User: What chemical problem does this site on the Actinomycetes cyclase pose for a binder?

Model: It is largely greasy, with aromatic and aliphatic side chains spread over loops, strands and a helical stretch. Such groups offer little to hydrogen-bond with, so a binder must match their shape while keeping its own fold. Every structure and binding outcome here is computed, not measured in a laboratory.

User: The target's sequence is: MATFTLDRVIPAAPAAVFAASLDPALHVETMARYGETMVQGPADGVFTEGSTVTWRARHFGIPFRLTTVVFDINPPHRFCDRQIKGPFGAFHHEHVFIEHPEGTLMRDIITFRSPFGPLGALVDRLFMRAYMRRLIEERNDVLTVSVSARRA

The starting design, a 68-residue minibinder with three helices, is: DQRRLQSAGAARAASRQIFERTPSGRVVRRLLDRAAARLEAGDDEFSDAELDELRRHLKRFIREYLAQ

The two are predicted to dock like this:
């Protein structure tokens, strides 16, 4: 299993950052560079404990699908999602929102394994961790802009 | 203990099989075997050129793998 953590201070209250992080329309916007769309998910766009969602995106020039379940929802502090079907051997994302003097410390904890067996651990260490880290950094750049623009 | 060694050997062989299906996968496997040997010897400083070579072949391999 490979893991990394990203921290970012967002100039908005934890409840606002939490709500933005669970918003499917905003998630599509944050990953627009990869053509991401929601092909299956809650009809009303509201995630609850055990909600599933299927994303379609393009990486390495190839479209794929990722189905995740959202769980351990504790507003405005925390929620998790994990892969139940998709290209990983395993995937888990913990979202943490901590009060900060300048707004919210948003912490993303990613744990994953490629589907390539024991040799995949080297793929994860040498390539995939950096790739995944960059994807989440880009997502967080867009999220920060979107949440900050709503401040007024 | 011998069962654990045989089980680990089978898992590594199955993992190798994943990479052996295509020419790009076979290149990646050789690069990963080389990297593993260096890490076991305590040499974990990979040059940018070495990482770029792995990245190029790995990107092609992942593309082929996802297309199946």

With that as the reference, does binding get worse or better with A11→H and F19→G?

Model: Worse, the prediction says. In the binder's first helix, A11 grazes target P118, while F19 lies against target F116, L119 and V123. The mutant has no reliable pose. Glycine removes the ring and favors helix poorly, a plausible cause, though the histidine may contribute.

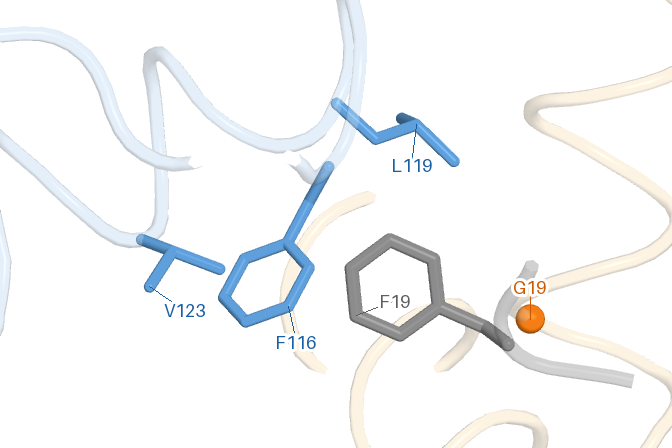
F19→G overlaid on the reference pose by target F116, L119 and V123, with the old side chain gray, the new orange and target residues blue. Dashes in these pictures mark polar contacts in a single prediction; the text counts only contacts that most of the models share.

User: True or false: the L39→I, L66→P mutant binds about as well as the reference.

Model: False; it is predicted to bind worse. Binder L39, in the second helix, touches target R125, and L66, in the third, touches target I62. The new placement is uncertain. Proline may disrupt the helix end, but its effect can't be separated from the isoleucine's.

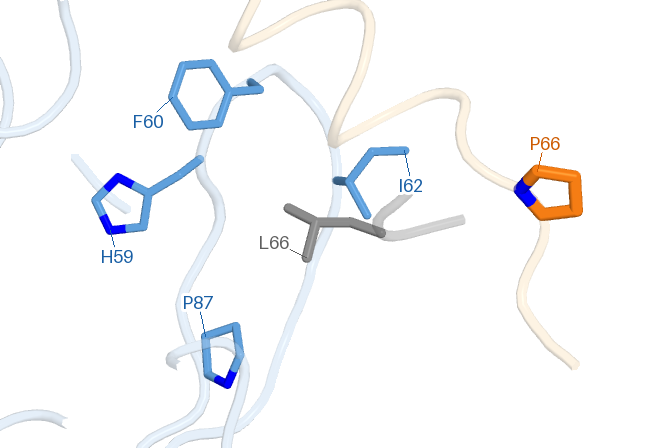
L66→P overlaid on the reference pose, near target H59, F60, I62 and P87.

User: How do you rate I18→A with L58→S?

Model: Harmful, by prediction. Binder I18 meets target F116 from the first helix, and L58 meets target V123 and F127 from the third. Both substitutions remove nonpolar surface, which may be why no dependable complex emerges.

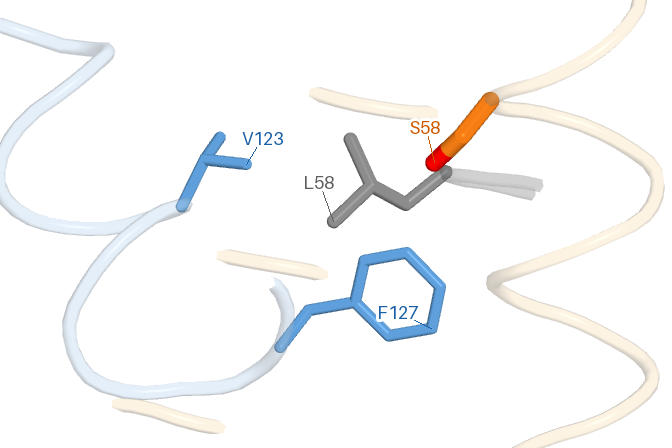
L58→S, with target V123 and F127.

User: Is binding worse or better with A11→G alone?

Model: Worse, as modelled, and the pose becomes uncertain. The binder's alanine only brushes target P118, so lost contact seems a thin explanation. Its small methyl group may matter more for keeping the first helix ordered.

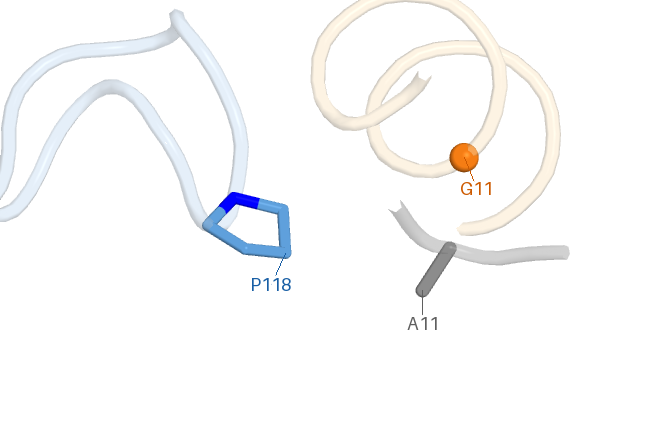
A11→G overlaid on the reference pose, beside target P118.

User: Suppose I claim that A35→I with K59→R leaves binding about the same.

Model: False; weaker binding is expected. Binder A35, in the second helix, skims target L126, and K59, in the third, rests against target F60. Both replacements are bulkier and might crowd the interface, but there is no trustworthy pose to check.

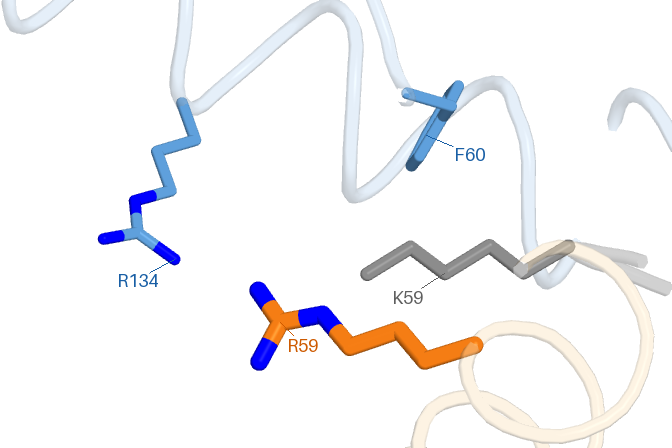
K59→R, with target F60 and R134.

User: What is the verdict on H57→Y with L66→W?

Model: Beneficial in the prediction, so this mutant becomes the reference. Where binder L66 reaches only target I62, tryptophan also reaches F64, P87, P115 and F116. Binder K59 gains target F127, although binder I62 loses target F116 and F127, and Y65 loses target P115. Position 57, also in the third helix, has no steady target contact before or after. The broad indole is the likelier contributor, but neither substitution is tested alone.

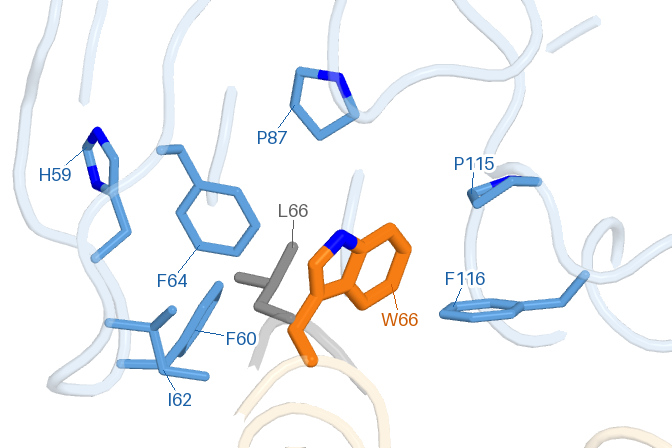
L66→W among target H59, F60, I62, F64, P87, P115 and F116.

User: Do R16→F and A36→F make binding worse or better?

Model: Much worse, in the model. Binder R16, in the first helix, and A36, in the second, lightly touch target L119 and L122 respectively. The mutant finds no clear placement, perhaps because these edges lack room for one or both rings.

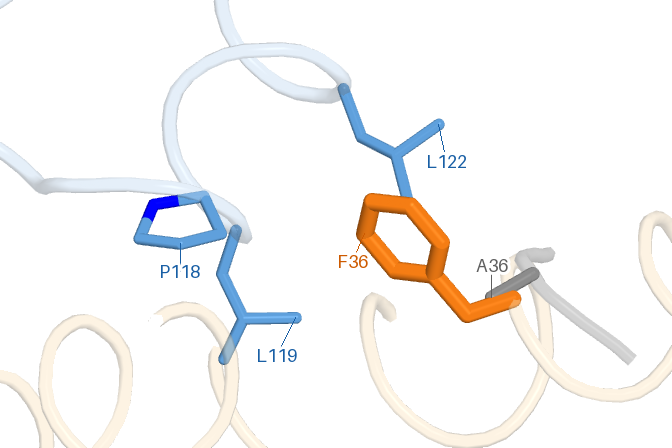
A36→F overlaid on the reference pose, near target P118, L119 and L122.

User: True or false: L58→K with F61→Y binds about as well as the reference.

Model: False; it is predicted to bind far worse, with no reliable pose. In the binder's third helix, L58 contacts target V123 and F127, and F61 contacts target F116. Burying a charge or a hydroxyl without a partner is costly, and either could be the trouble.

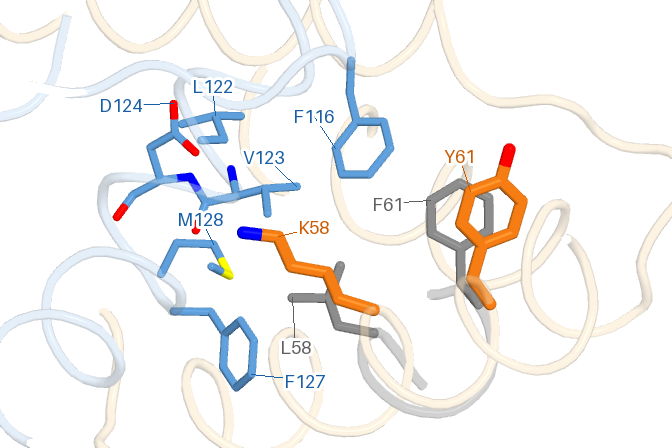
L58→K and F61→Y overlaid on the reference pose, near target F116, L122, V123, D124, F127 and M128.

User: How would you rate L39→G with R55→V?

Model: Very harmful, as computed. Binder L39 now just grazes target L122 and R125, while the long R55 side chain runs from the third helix to target F127. The mutant's pose is unresolved. Both replacements are shorter and less suited to helices, so reach or fold could suffer.

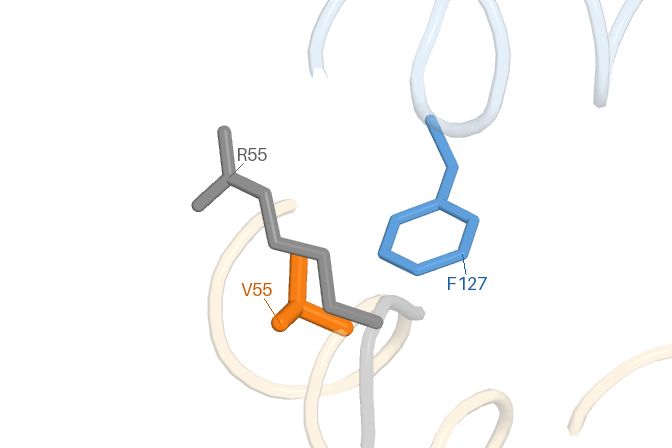
R55→V, with target F127.

User: Is K59→R by itself worse or better for binding?

Model: Worse, according to the prediction. The binder's arginine keeps the positive charge and touches target F60 and F127 just as lysine does, so the contacts don't explain the loss.

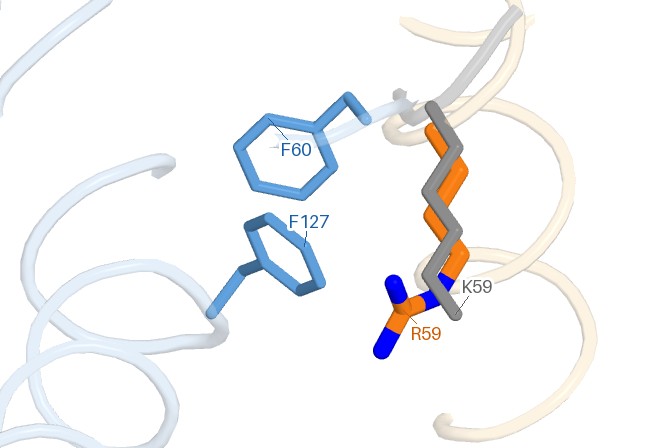
K59→R, with target F60 and F127.

User: My claim is that R55→V with W66→R binds about as well as the reference.

Model: False; predicted binding is far worse, and the pose is undetermined. Binder R55 lies against target F127, and W66 spans the nonpolar patch around target F64 and P87. A charged group seems ill suited to that patch, but R55→V also appears in the earlier pair that fares badly, so it may share the blame.

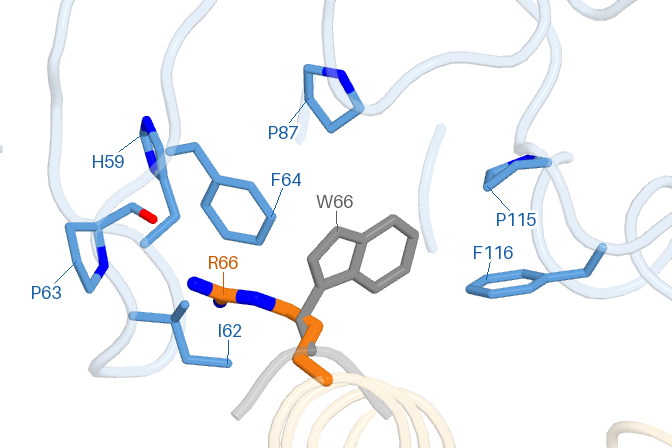
W66→R overlaid on the reference pose, near target H59, I62, P63, F64, P87, P115 and F116.

User: Rate I18→L together with I62→V.

Model: Very harmful, the model suggests. Binder I18 touches target F116, and binder I62, in the third helix, touches target F60. One substitution moves a branch and the other removes a carbon, yet no credible pose remains. I infer that at least one position needs a precise shape as well as greasiness.

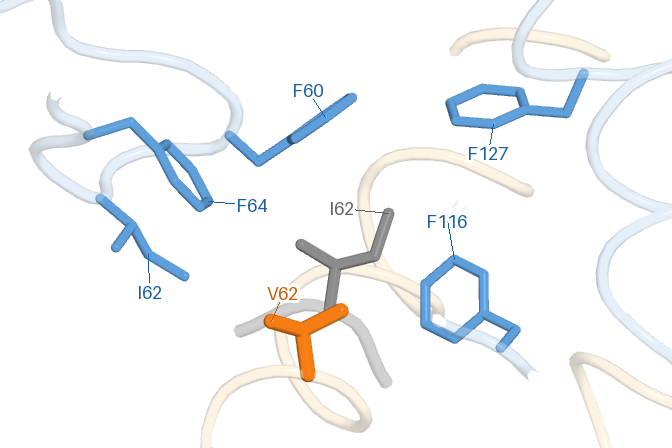
I62→V in the binder, with target F60, I62, F64, F116 and F127.

User: Does R16→D make binding worse or better?

Model: Worse, by prediction, with no settled pose. Binder R16 makes only glancing contact with target L119. Aspartate reverses the charge, offers little to a leucine and is a poor helix former; any of these could matter.

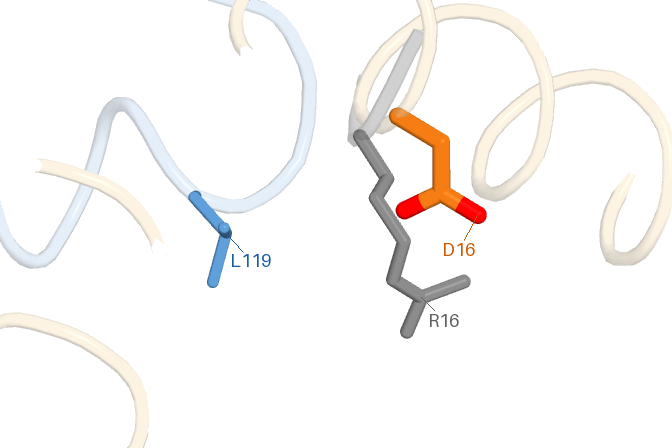
R16→D, with target L119.

User: True or false: W66→Y binds about as well as the reference.

Model: False; it is predicted to bind far better and becomes the reference. The binder's tyrosine keeps target F64 and P87, gives up target I62, P115 and F116, and hydrogen-bonds to the backbone of P87. Binder Y65 also regains target P115. A smaller ring with a polar tip may simply fit better, even though it touches less of the target.

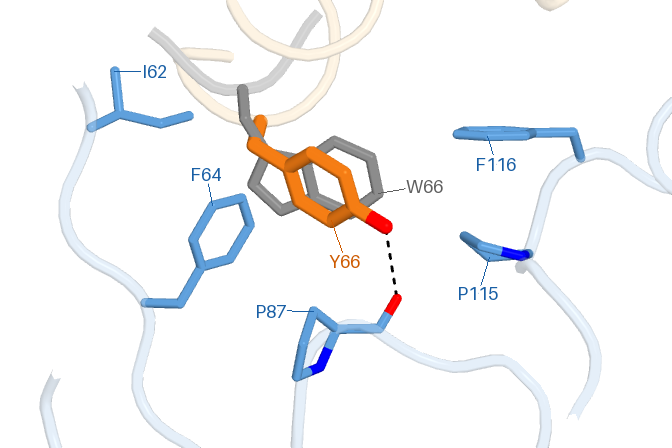
W66→Y, with target I62, F64, P87, P115 and F116.

User: How do you rate R16→L?

Model: Harmful, as modelled. In this reference, binder R16 rests against target L119, and leucine does the same, while neighboring S15 loses target P118. Those small differences don't clearly explain the result, but extra hydrophobicity here appears insufficient by itself.

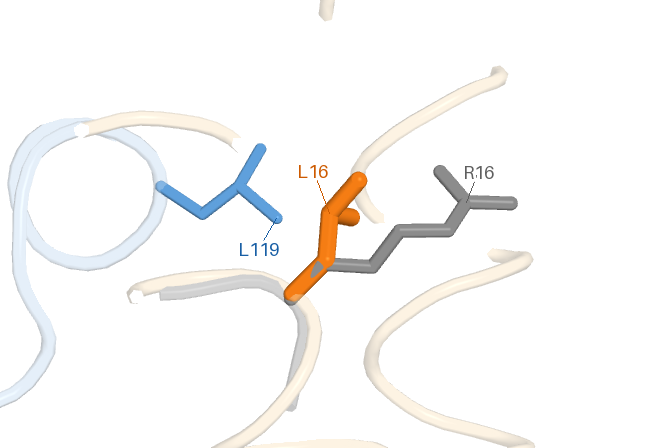
R16→L, with target L119.

User: Is binding worse or better with F61→L and I62→W?

Model: Far worse, it is predicted. These binder neighbors contact target F116 and F60 respectively, and the mutant cannot be placed reliably. Losing the ring at 61 could leave a gap, while adding a large one at 62 could cause crowding.

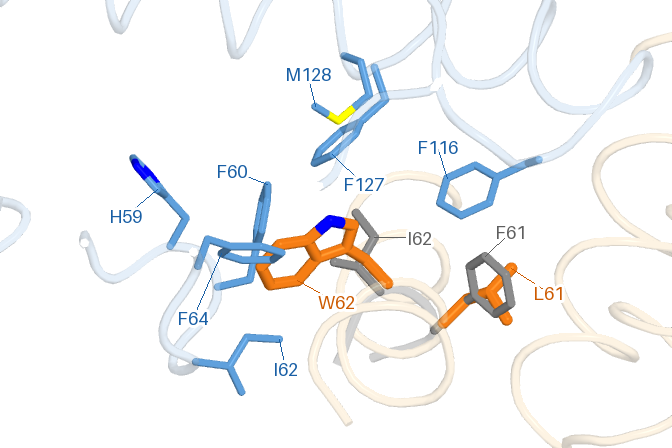
F61→L and I62→W overlaid on the reference pose, near target H59, F60, I62, F64, F116, F127 and M128.

User: Say I claim that F19→M with F61→Y leaves binding about equal.

Model: False; the expected binding is far worse, with no convincing pose. Both binder phenylalanines touch target F116, and F19 also covers target L119 and V123. Flexible methionine may fill that space less well, or the tyrosine hydroxyl may lack a partner.

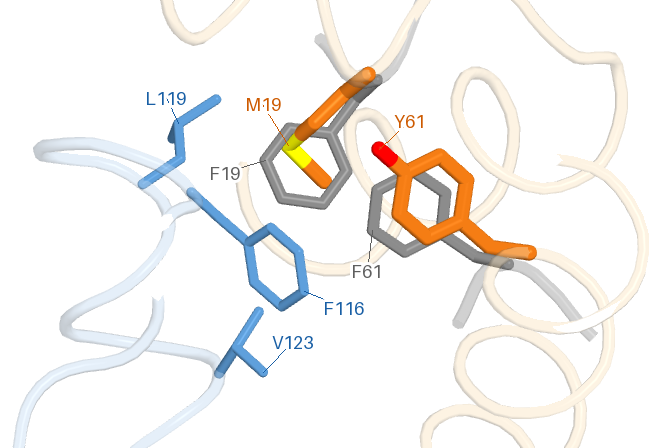
F19→M and F61→Y overlaid on the reference pose, near target F116, L119 and V123.

User: What rating does A36→V with L54→Y get?

Model: Very harmful, in the prediction. Binder position 36 grazes target L122 either way. In the third helix, L54 contacts target L126, whereas tyrosine contacts F127 instead. Leaving L126 may be costly, though valine could also strain the second helix.

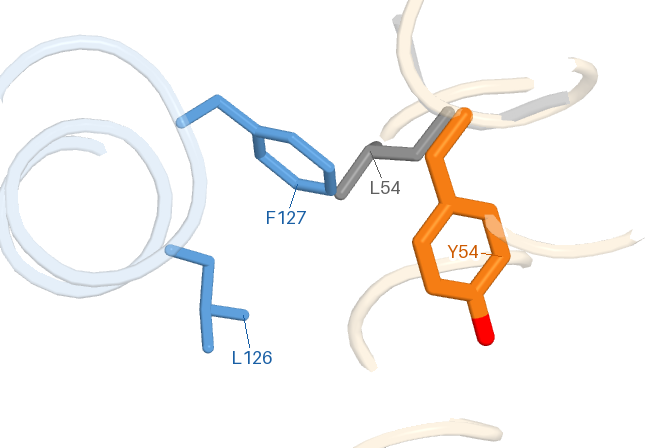
L54→Y, with target L126 and F127.

User: Do R16→V and L58→F make binding worse or better?

Model: Better, by prediction, and both are carried forward. Binder V16 touches target L119 as arginine does. F58 keeps leucine's contacts with target V123 and F127 and adds F116 and M128. Binder I62 regains target F116, while S15 loses target P118, F19 loses target V123 and K59 loses target F127. The ring plausibly fills a hydrophobic hollow more fully, though the valine's share is unknown.

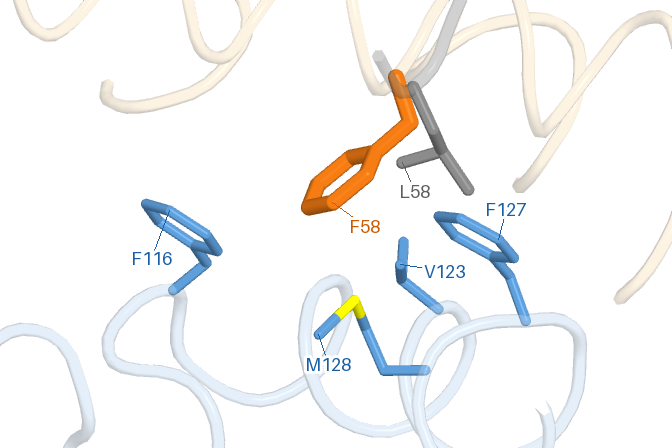
L58→F, with target F116, V123, F127 and M128.

User: Which design comes out best overall?

Model: That latest mutant, which carries R16→V, H57→Y, L58→F and L66→Y. It is predicted to bind far better than the start, with a confidently modelled interface.

Its sequence is: DQRRLQSAGAARAASVQIFERTPSGRVVRRLLDRAAARLEAGDDEFSDAELDELRRYFKRFIREYYAQ

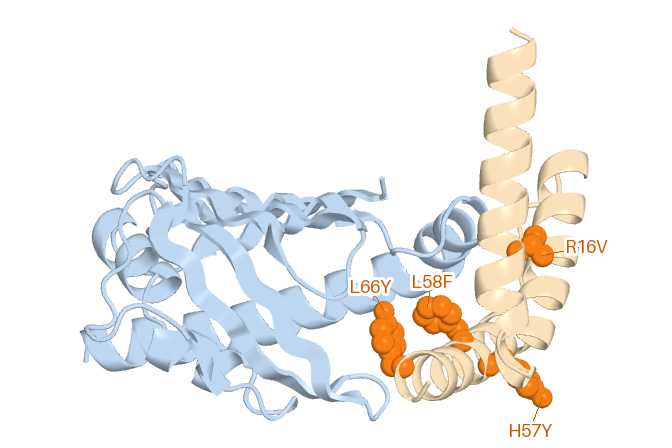
The whole final complex, with the target pale blue, the binder pale orange and side chains that differ from the start as orange spheres.

User: So what does this target want from a binder?

Model: The predictions favor a closely fitted hydrophobic face around target F116 and the helical stretch from L119 to M128. Binder I18, F19, F58, F61 and I62 gather around F116. Binder L32 covers target L119, L122 and V123, while F46, L51 and L54 meet target L126. Long side chains at binder R55 and K59 lie against target F127 and F60 respectively, and lysine is preferred to arginine at 59. Binder S15 hydrogen-bonds to the backbone of target F116 and L119, and R63 to that of target F60, though neither is varied.

The clearest preference is for tyrosine over tryptophan at binder position 66. It sits against target F64 in the final model, where the hydrogen bond to P87 no longer appears, so that bond is a doubtful explanation. Phenylalanine at 58 is favored in the company of V16.

The models disfavor glycine at binder position 11 and aspartate or leucine at 16. With less certainty, since the substitutions come in pairs, they also argue against small or charged residues at 58, proline or arginine at 66, valine at 55, added bulk at 35, 36 or 54, and the tested replacements of I18, F19, L39, F61 and I62.